The binder covers a mostly helical surface of a PIN domain-containing protein from the TACK group. On one side lie a hydrophobic patch and a loop with exposed backbone; on the other, nonpolar spots sit among charged side chains. All structures and outcomes here are computed, so statements about binding describe predicted interface quality, untested by experiment.

Target sequence: MRRQALKNKRSTLRRLNLLVDTSFILPAIGIEVESEVLEAVKCFYSVGVCFTEVNVLEAMWKVLKVIPKEKLNLVYRGLSAIKETYTLVDVPPSAHVKACEMFFKGHRDYIDNLLYATAYEKNMSFLTNDQEFVSFLSSAGYPTGFVLTPSKLLMLVKEHL

Starting minibinder, 63 residues: MKFREPTEEQIKQKYFTLYNKQIRAVEESSLSEEEKEKLRQKIAKKFEAKLEEINIFFKLENR

The binder is an N-terminal loop followed by two helices. Its Met1 and Phe3 cover the patch around target Ile31, Val66 and Ile67, while its Lys2 and Arg4 pair backbones with target Glu32 and Gly30. The first helix crosses target Ala81, Thr85 and Tyr45, and the second lies over target Leu74 and Arg77. Each variant is built on and compared with the current lead, the best design so far.

Mutating arginine 63 to glutamine is predicted to improve binding, and this variant becomes the current lead. Neither side chain keeps a steady hold on the target from the binder's C-terminus, so the contacts do not explain the gain.

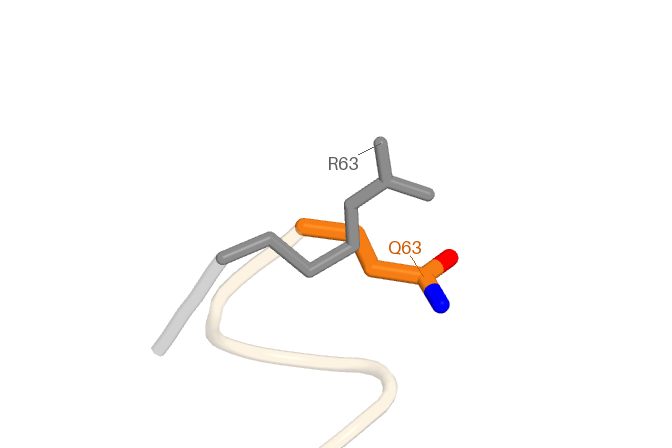
Arginine 63 to glutamine, with the old side chain gray and the new one orange; target residues, blue in close-ups, are too distant to appear here. Dashes in these pictures mark polar contacts in a single prediction; some don't hold up in repeat predictions, and the text doesn't count them.

With tyrosine 15 to histidine, arginine 24 to glutamine and isoleucine 54 to leucine, the design ranks far lower and is set aside. It cannot be placed on the target with confidence. In the current lead, Tyr15 hydrogen-bonds to target Arg77, Glu84 and the backbone of Ala81, whereas Arg24 and Ile54 offer little favorable contact. The shorter histidine may fail to span that network, though its effect is not isolated.

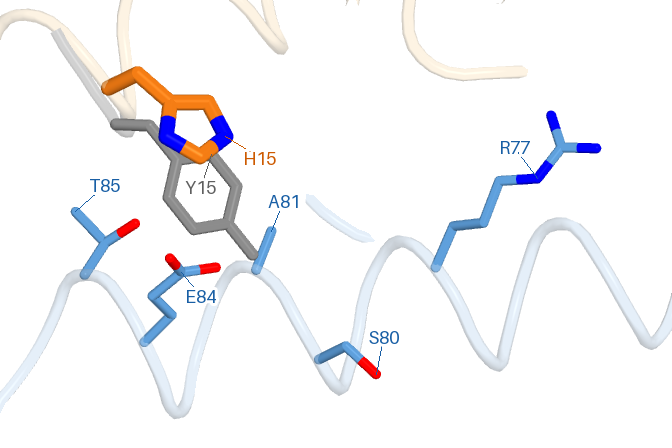
Tyrosine 15 to histidine, beside target Arg77, Ala81, Glu84 and Thr85.

Lysine 21 to histidine, arginine 24 to phenylalanine and phenylalanine 58 to tyrosine together are predicted to stabilize the complex, and all are kept. On the first helix, Arg24 holds a positive charge near target Arg14; Phe24 instead rests against that arginine and Ser11, plausibly turning repulsion into useful packing. His21 trades lysine's hydrogen bonds to the target backbone at Phe44 and Val47 for one at Tyr45, and also meets Arg14. On the second helix, Tyr58 grazes target Arg77 where phenylalanine leans on Leu74. The gain belongs to the set as a whole.

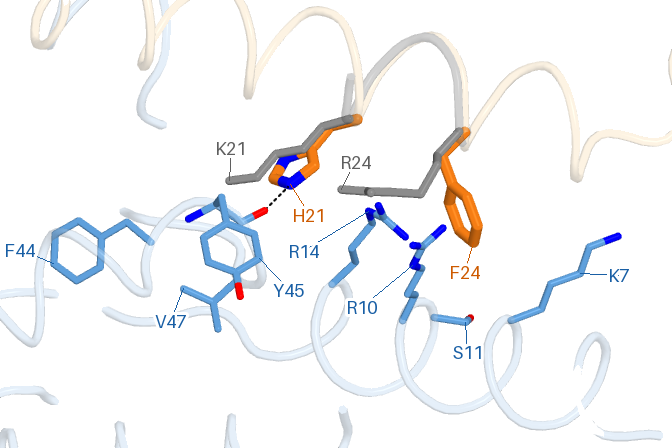
Lysine 21 to histidine and arginine 24 to phenylalanine, near target Ser11, Arg14, Phe44, Tyr45 and Val47.

A variant with lysine 2 to arginine, phenylalanine 3 to methionine and lysine 50 to tyrosine is much less likely to bind, by the model, and is dropped. No reliable arrangement of the complex emerges. The current lead fits Phe3 against target Gly30, Ile67, Pro68 and Lys71, and its Lys50 forms a salt bridge with target Glu84. Losing the ring, the charge or both could be responsible; position 2 bonds through its backbone, which arginine should still allow.

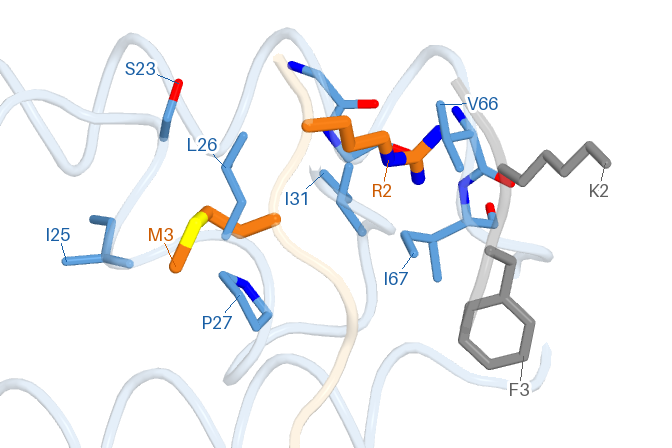
Phenylalanine 3 to methionine and lysine 2 to arginine, overlaid on the current lead's pose near target Ile31, Val66 and Ile67.

Changing phenylalanine 3 to glutamine, glutamate 5 to tyrosine and tyrosine 15 to tryptophan makes predicted binding far worse, so the current lead stands. The variant's position on the target is uncertain. Glutamine brings a polar group to a largely hydrophobic site, and tryptophan lacks the hydroxyl that Tyr15 can offer target Arg77 and Glu84. Either could be costly, and a bulkier residue 5 beside target Leu74 may contribute.

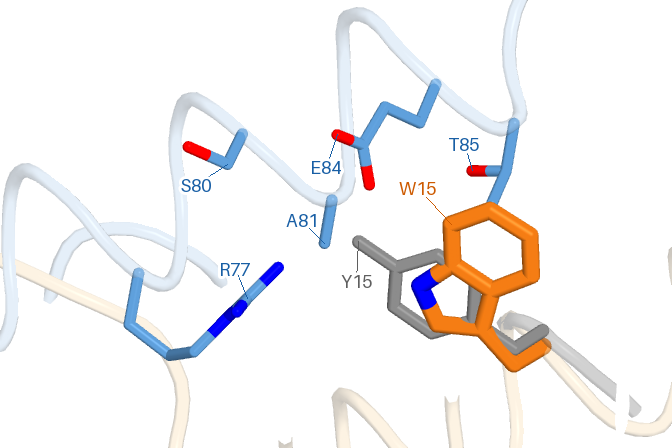
Tyrosine 15 to tryptophan, superimposed on the current lead's pose with target Arg77, Ala81, Glu84 and Thr85.

Lysine 14 to isoleucine ranks higher and is carried forward. From the first helix, the lysine touches target Thr85 and hydrogen-bonds to Tyr86. Isoleucine gives up that bond and nestles among target Ala81, Thr85 and Tyr86. Since this is the only mutation, it suggests that the methyl groups and aromatic ring here suit a compact hydrophobic partner better than a flexible charged one. Other contacts shift too: binder Ile54 settles against target Arg77, while binder Ile11 leaves Ala81.

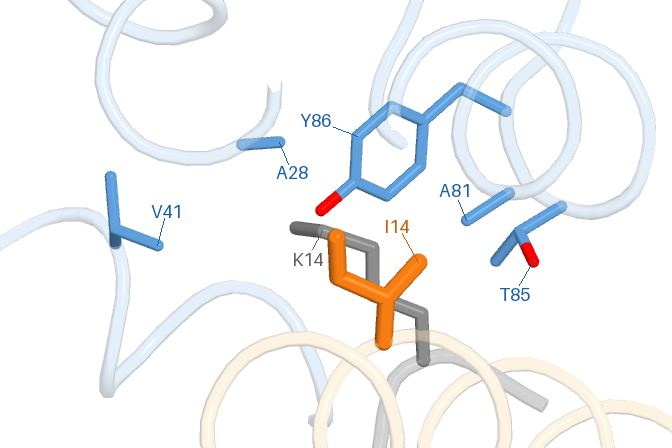
Lysine 14 to isoleucine, among target Ala28, Val41, Ala81, Thr85 and Tyr86.

Combining arginine 4 to lysine, threonine 17 to serine and glutamate 61 to valine gives a new current lead, more likely to bind by the model. Lys4 preserves the backbone hydrogen bond to target Gly30 and still lies along Glu32, but without arginine's salt bridge. Ser17 retains threonine's contact with target Tyr45 and loses Thr85. Where Glu61 only brushes target Asn73, Val61 meets Leu74. That nonpolar pairing may outweigh the losses, although the mutations are not tested separately.

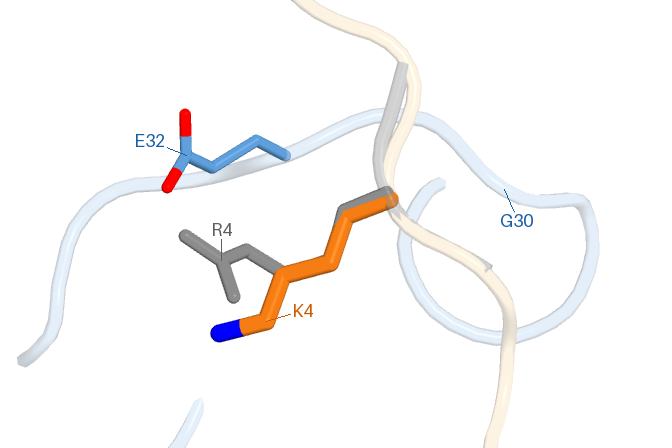
Arginine 4 to lysine, alongside target Gly30 and Glu32.

Phenylalanine 3 to tyrosine, glutamate 5 to methionine and tyrosine 58 to valine are predicted to destabilize the complex greatly, and none is retained. The modelled placement is too doubtful to read contacts from. In the current lead, Glu5 forms a salt bridge with target Lys71, and both Glu5 and Tyr58 now touch target Leu74. Valine may fall short of that leucine, and the site around binder Phe3 may have no room for an added hydroxyl.

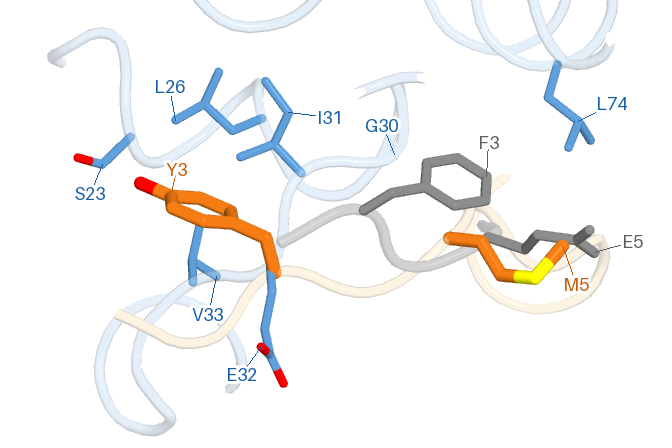
Phenylalanine 3 to tyrosine and glutamate 5 to methionine, laid over the current lead's pose near target Gly30, Ile31, Glu32 and Leu74.

Leucine 39 to glutamate leaves predicted binding about the same and is not adopted. This second-helix position has no lasting target contact with either residue, which may be why the added charge matters little.

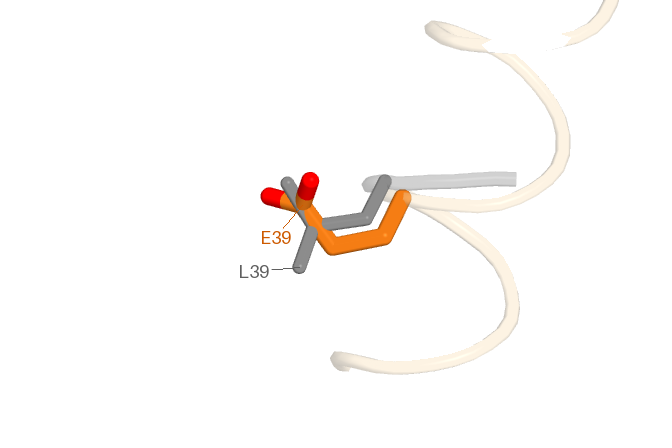
Leucine 39 to glutamate, with no target residue near enough to draw.

The variant carrying alanine 44 to leucine ranks about level with the current lead, which stays in place. Also on the second helix, the larger side chain engages the target no more than alanine does.

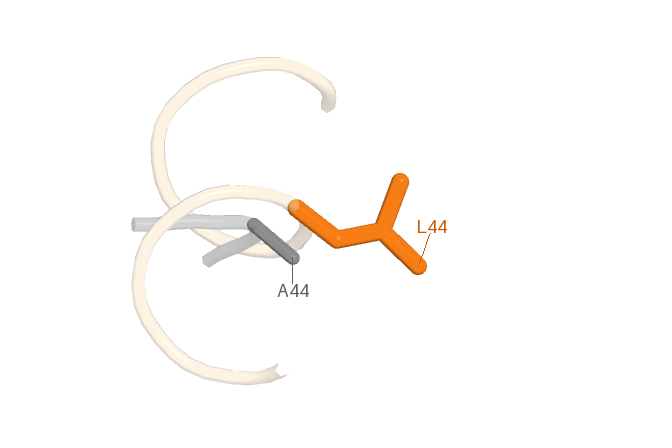
Alanine 44 to leucine, with the target out of range.

After mutation of methionine 1 to arginine, phenylalanine 3 to methionine and phenylalanine 24 to histidine, the design is predicted to bind far worse and is discarded. It finds no dependable binding position. In the current lead, Met1 lies among target Ile31, Lys62, Lys65 and Val66, where arginine would probably face repulsion from the lysines. The variant also loses the Phe3 ring and puts a more polar ring beside target Arg14, so several causes are possible.

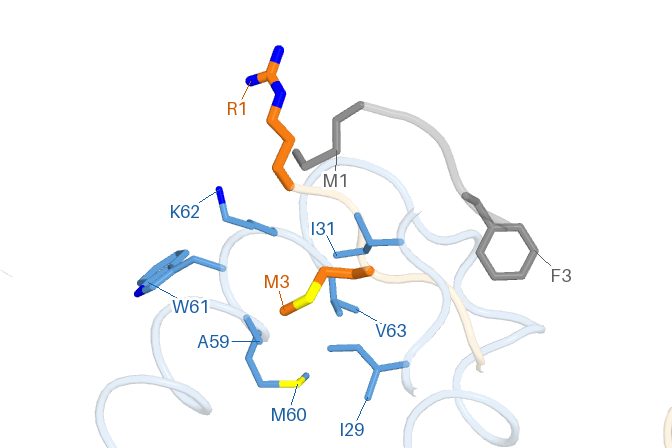
Methionine 1 to arginine and phenylalanine 3 to methionine, overlaid on the current lead's pose by target Ile29, Ile31, Lys62 and Val63.

Methionine 1 to isoleucine, glutamate 28 to aspartate and tyrosine 58 to proline make binding less likely, by the model, and are left behind. Ile1 keeps methionine's other neighbors but misses target Lys65, and the salt bridge from position 28 moves from target Arg15 to Arg14. Pro58 loses tyrosine's contact with target Leu74. Proline also tends to disrupt helices, which could explain why nearby binder Glu53 no longer pairs with target Arg77.

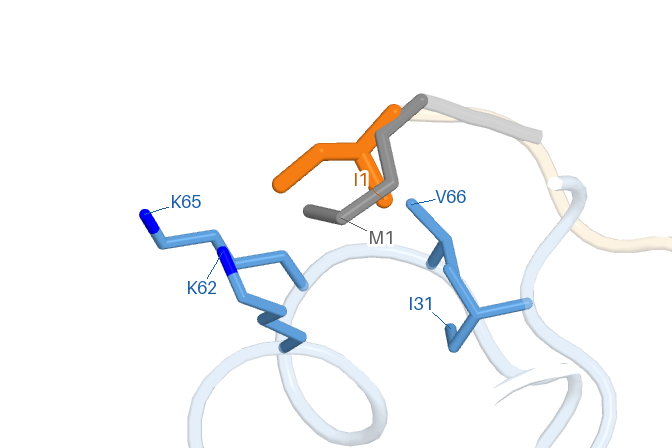
Methionine 1 to isoleucine, with target Ile31, Lys62, Lys65 and Val66.

Predicted stability of the complex is essentially unchanged by asparagine 55 to serine, so asparagine stays. Neither residue makes steady contact with the target from this second-helix position. Elsewhere, binder Phe24 picks up target Arg10 without evident benefit.

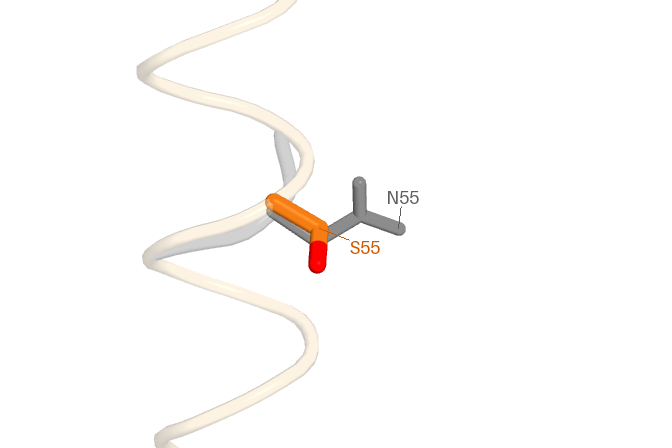
Asparagine 55 to serine, with no target residue close enough to show.

A variant combining glutamate 5 to glutamine, leucine 18 to arginine and asparagine 20 to isoleucine is predicted to bind better and takes over as the current lead. Gln5 stays against target Leu74 but gives up the salt bridge to Lys71. Arg18 keeps leucine's contact with target Thr85 and adds a salt bridge to Glu84, as a long side chain with a charged tip can. Position 20 only skims target Arg14 and Tyr45 before and after. The new charge pair is a plausible source of the gain, but no variant isolates it.

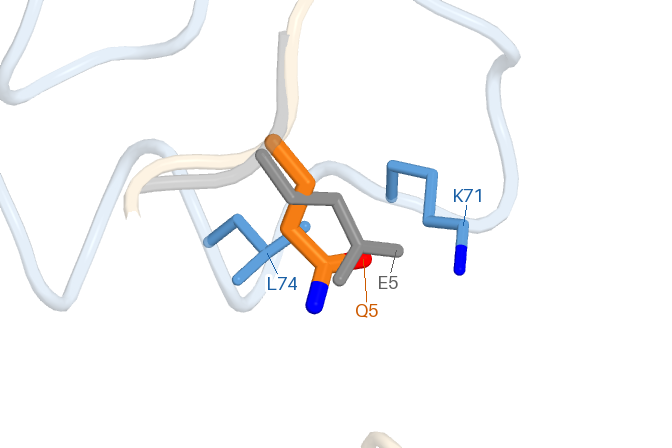
Glutamate 5 to glutamine, next to target Lys71 and Leu74.

Isoleucine 14 to leucine, leucine 39 to glutamate and alanine 44 to leucine together rank lower and are not kept. The latter two remain off the interface and are each neutral on an earlier lead, which points tentatively to position 14. Leu14 retains target Ala81, Thr85 and Tyr86 and even adds Ile82, yet binder Arg18 exchanges its salt bridge with target Glu84 for a hydrogen bond to that residue's backbone. Leucine's different branching may seat the helix less favorably.

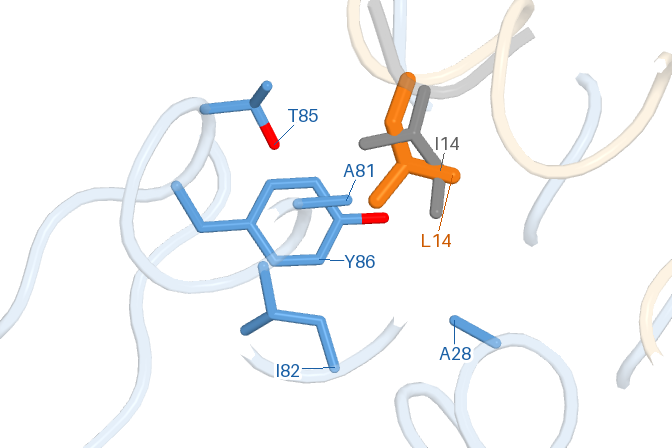
Isoleucine 14 to leucine, among target Ala81, Ile82, Thr85 and Tyr86.

Glutamine 5 to tryptophan, glutamine 10 to tryptophan and lysine 50 to asparagine are predicted to destabilize the complex severely, leaving the current lead unchanged. Trp5 reaches target Lys71 as well as Leu74, and Trp10 spreads over target Pro27, Leu38, Val41 and Lys42, a surface glutamine hardly reaches. However, Asn50 loses the salt bridge to target Glu84, and binder Met1, Lys4 and Pro6 lose packing against target Val66, Glu32 and Ala28, respectively. The large rings may gain their contacts by displacing the binder's loop, and the missing charge may add to the cost.

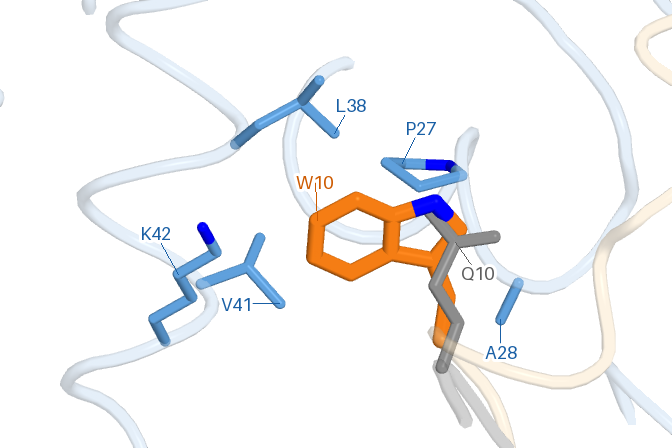
Glutamine 10 to tryptophan, facing target Pro27, Leu38, Val41 and Lys42.

The best design overall is the variant that introduces Gln5, Arg18 and Ile20, and it ranks far higher than the start. It also inherits Lys4, Ile14, Ser17, His21, Phe24, Tyr58, Val61 and Gln63, and its interface is predicted with confidence.

Final sequence: MKFKQPTEEQIKQIYFSRYIHQIFAVEESSLSEEEKEKLRQKIAKKFEAKLEEINIFYKLVNQ

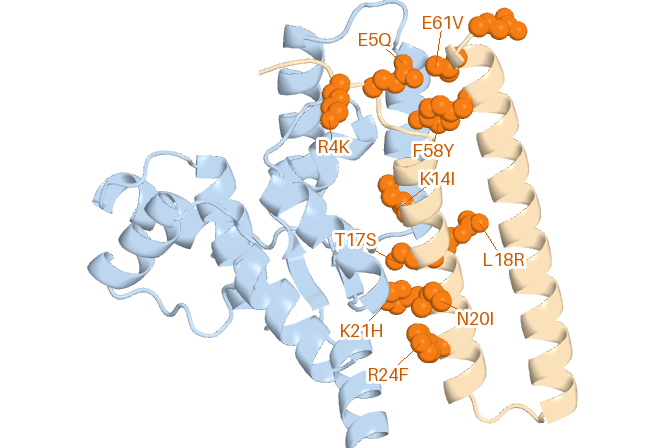
The whole final complex, with the target pale blue, the binder pale orange and side chains that differ from the start as orange spheres.

Against this target, the predictions favor a loop that pairs its backbone with target Gly30 and Glu32 and sets binder Met1 and Phe3 into the adjoining hydrophobic patch. On the first helix, they favor isoleucine at 14, the only interface gain traced to a single mutation, and tyrosine at 15 to hydrogen-bond with target Arg77 and Glu84. Grouped mutations give softer support to positive side chains at binder positions 18 and 50 around target Glu84, histidine at 21 by target Tyr45, and an uncharged aromatic at 24 against target Arg14. On the second helix, the favored design pairs Glu53 with target Arg77 and surrounds target Leu74 with the aromatic and nonpolar Phe57, Tyr58 and Val61.

The predictions disfavor replacing binder Phe3, Tyr15 or Lys50: every variant that does so falls far behind, though always with other mutations present. With the same caveat, they argue against replacing Met1, leucine at 14, proline at 58, and tryptophans at 5 and 10, even where the new side chain covers more of the target.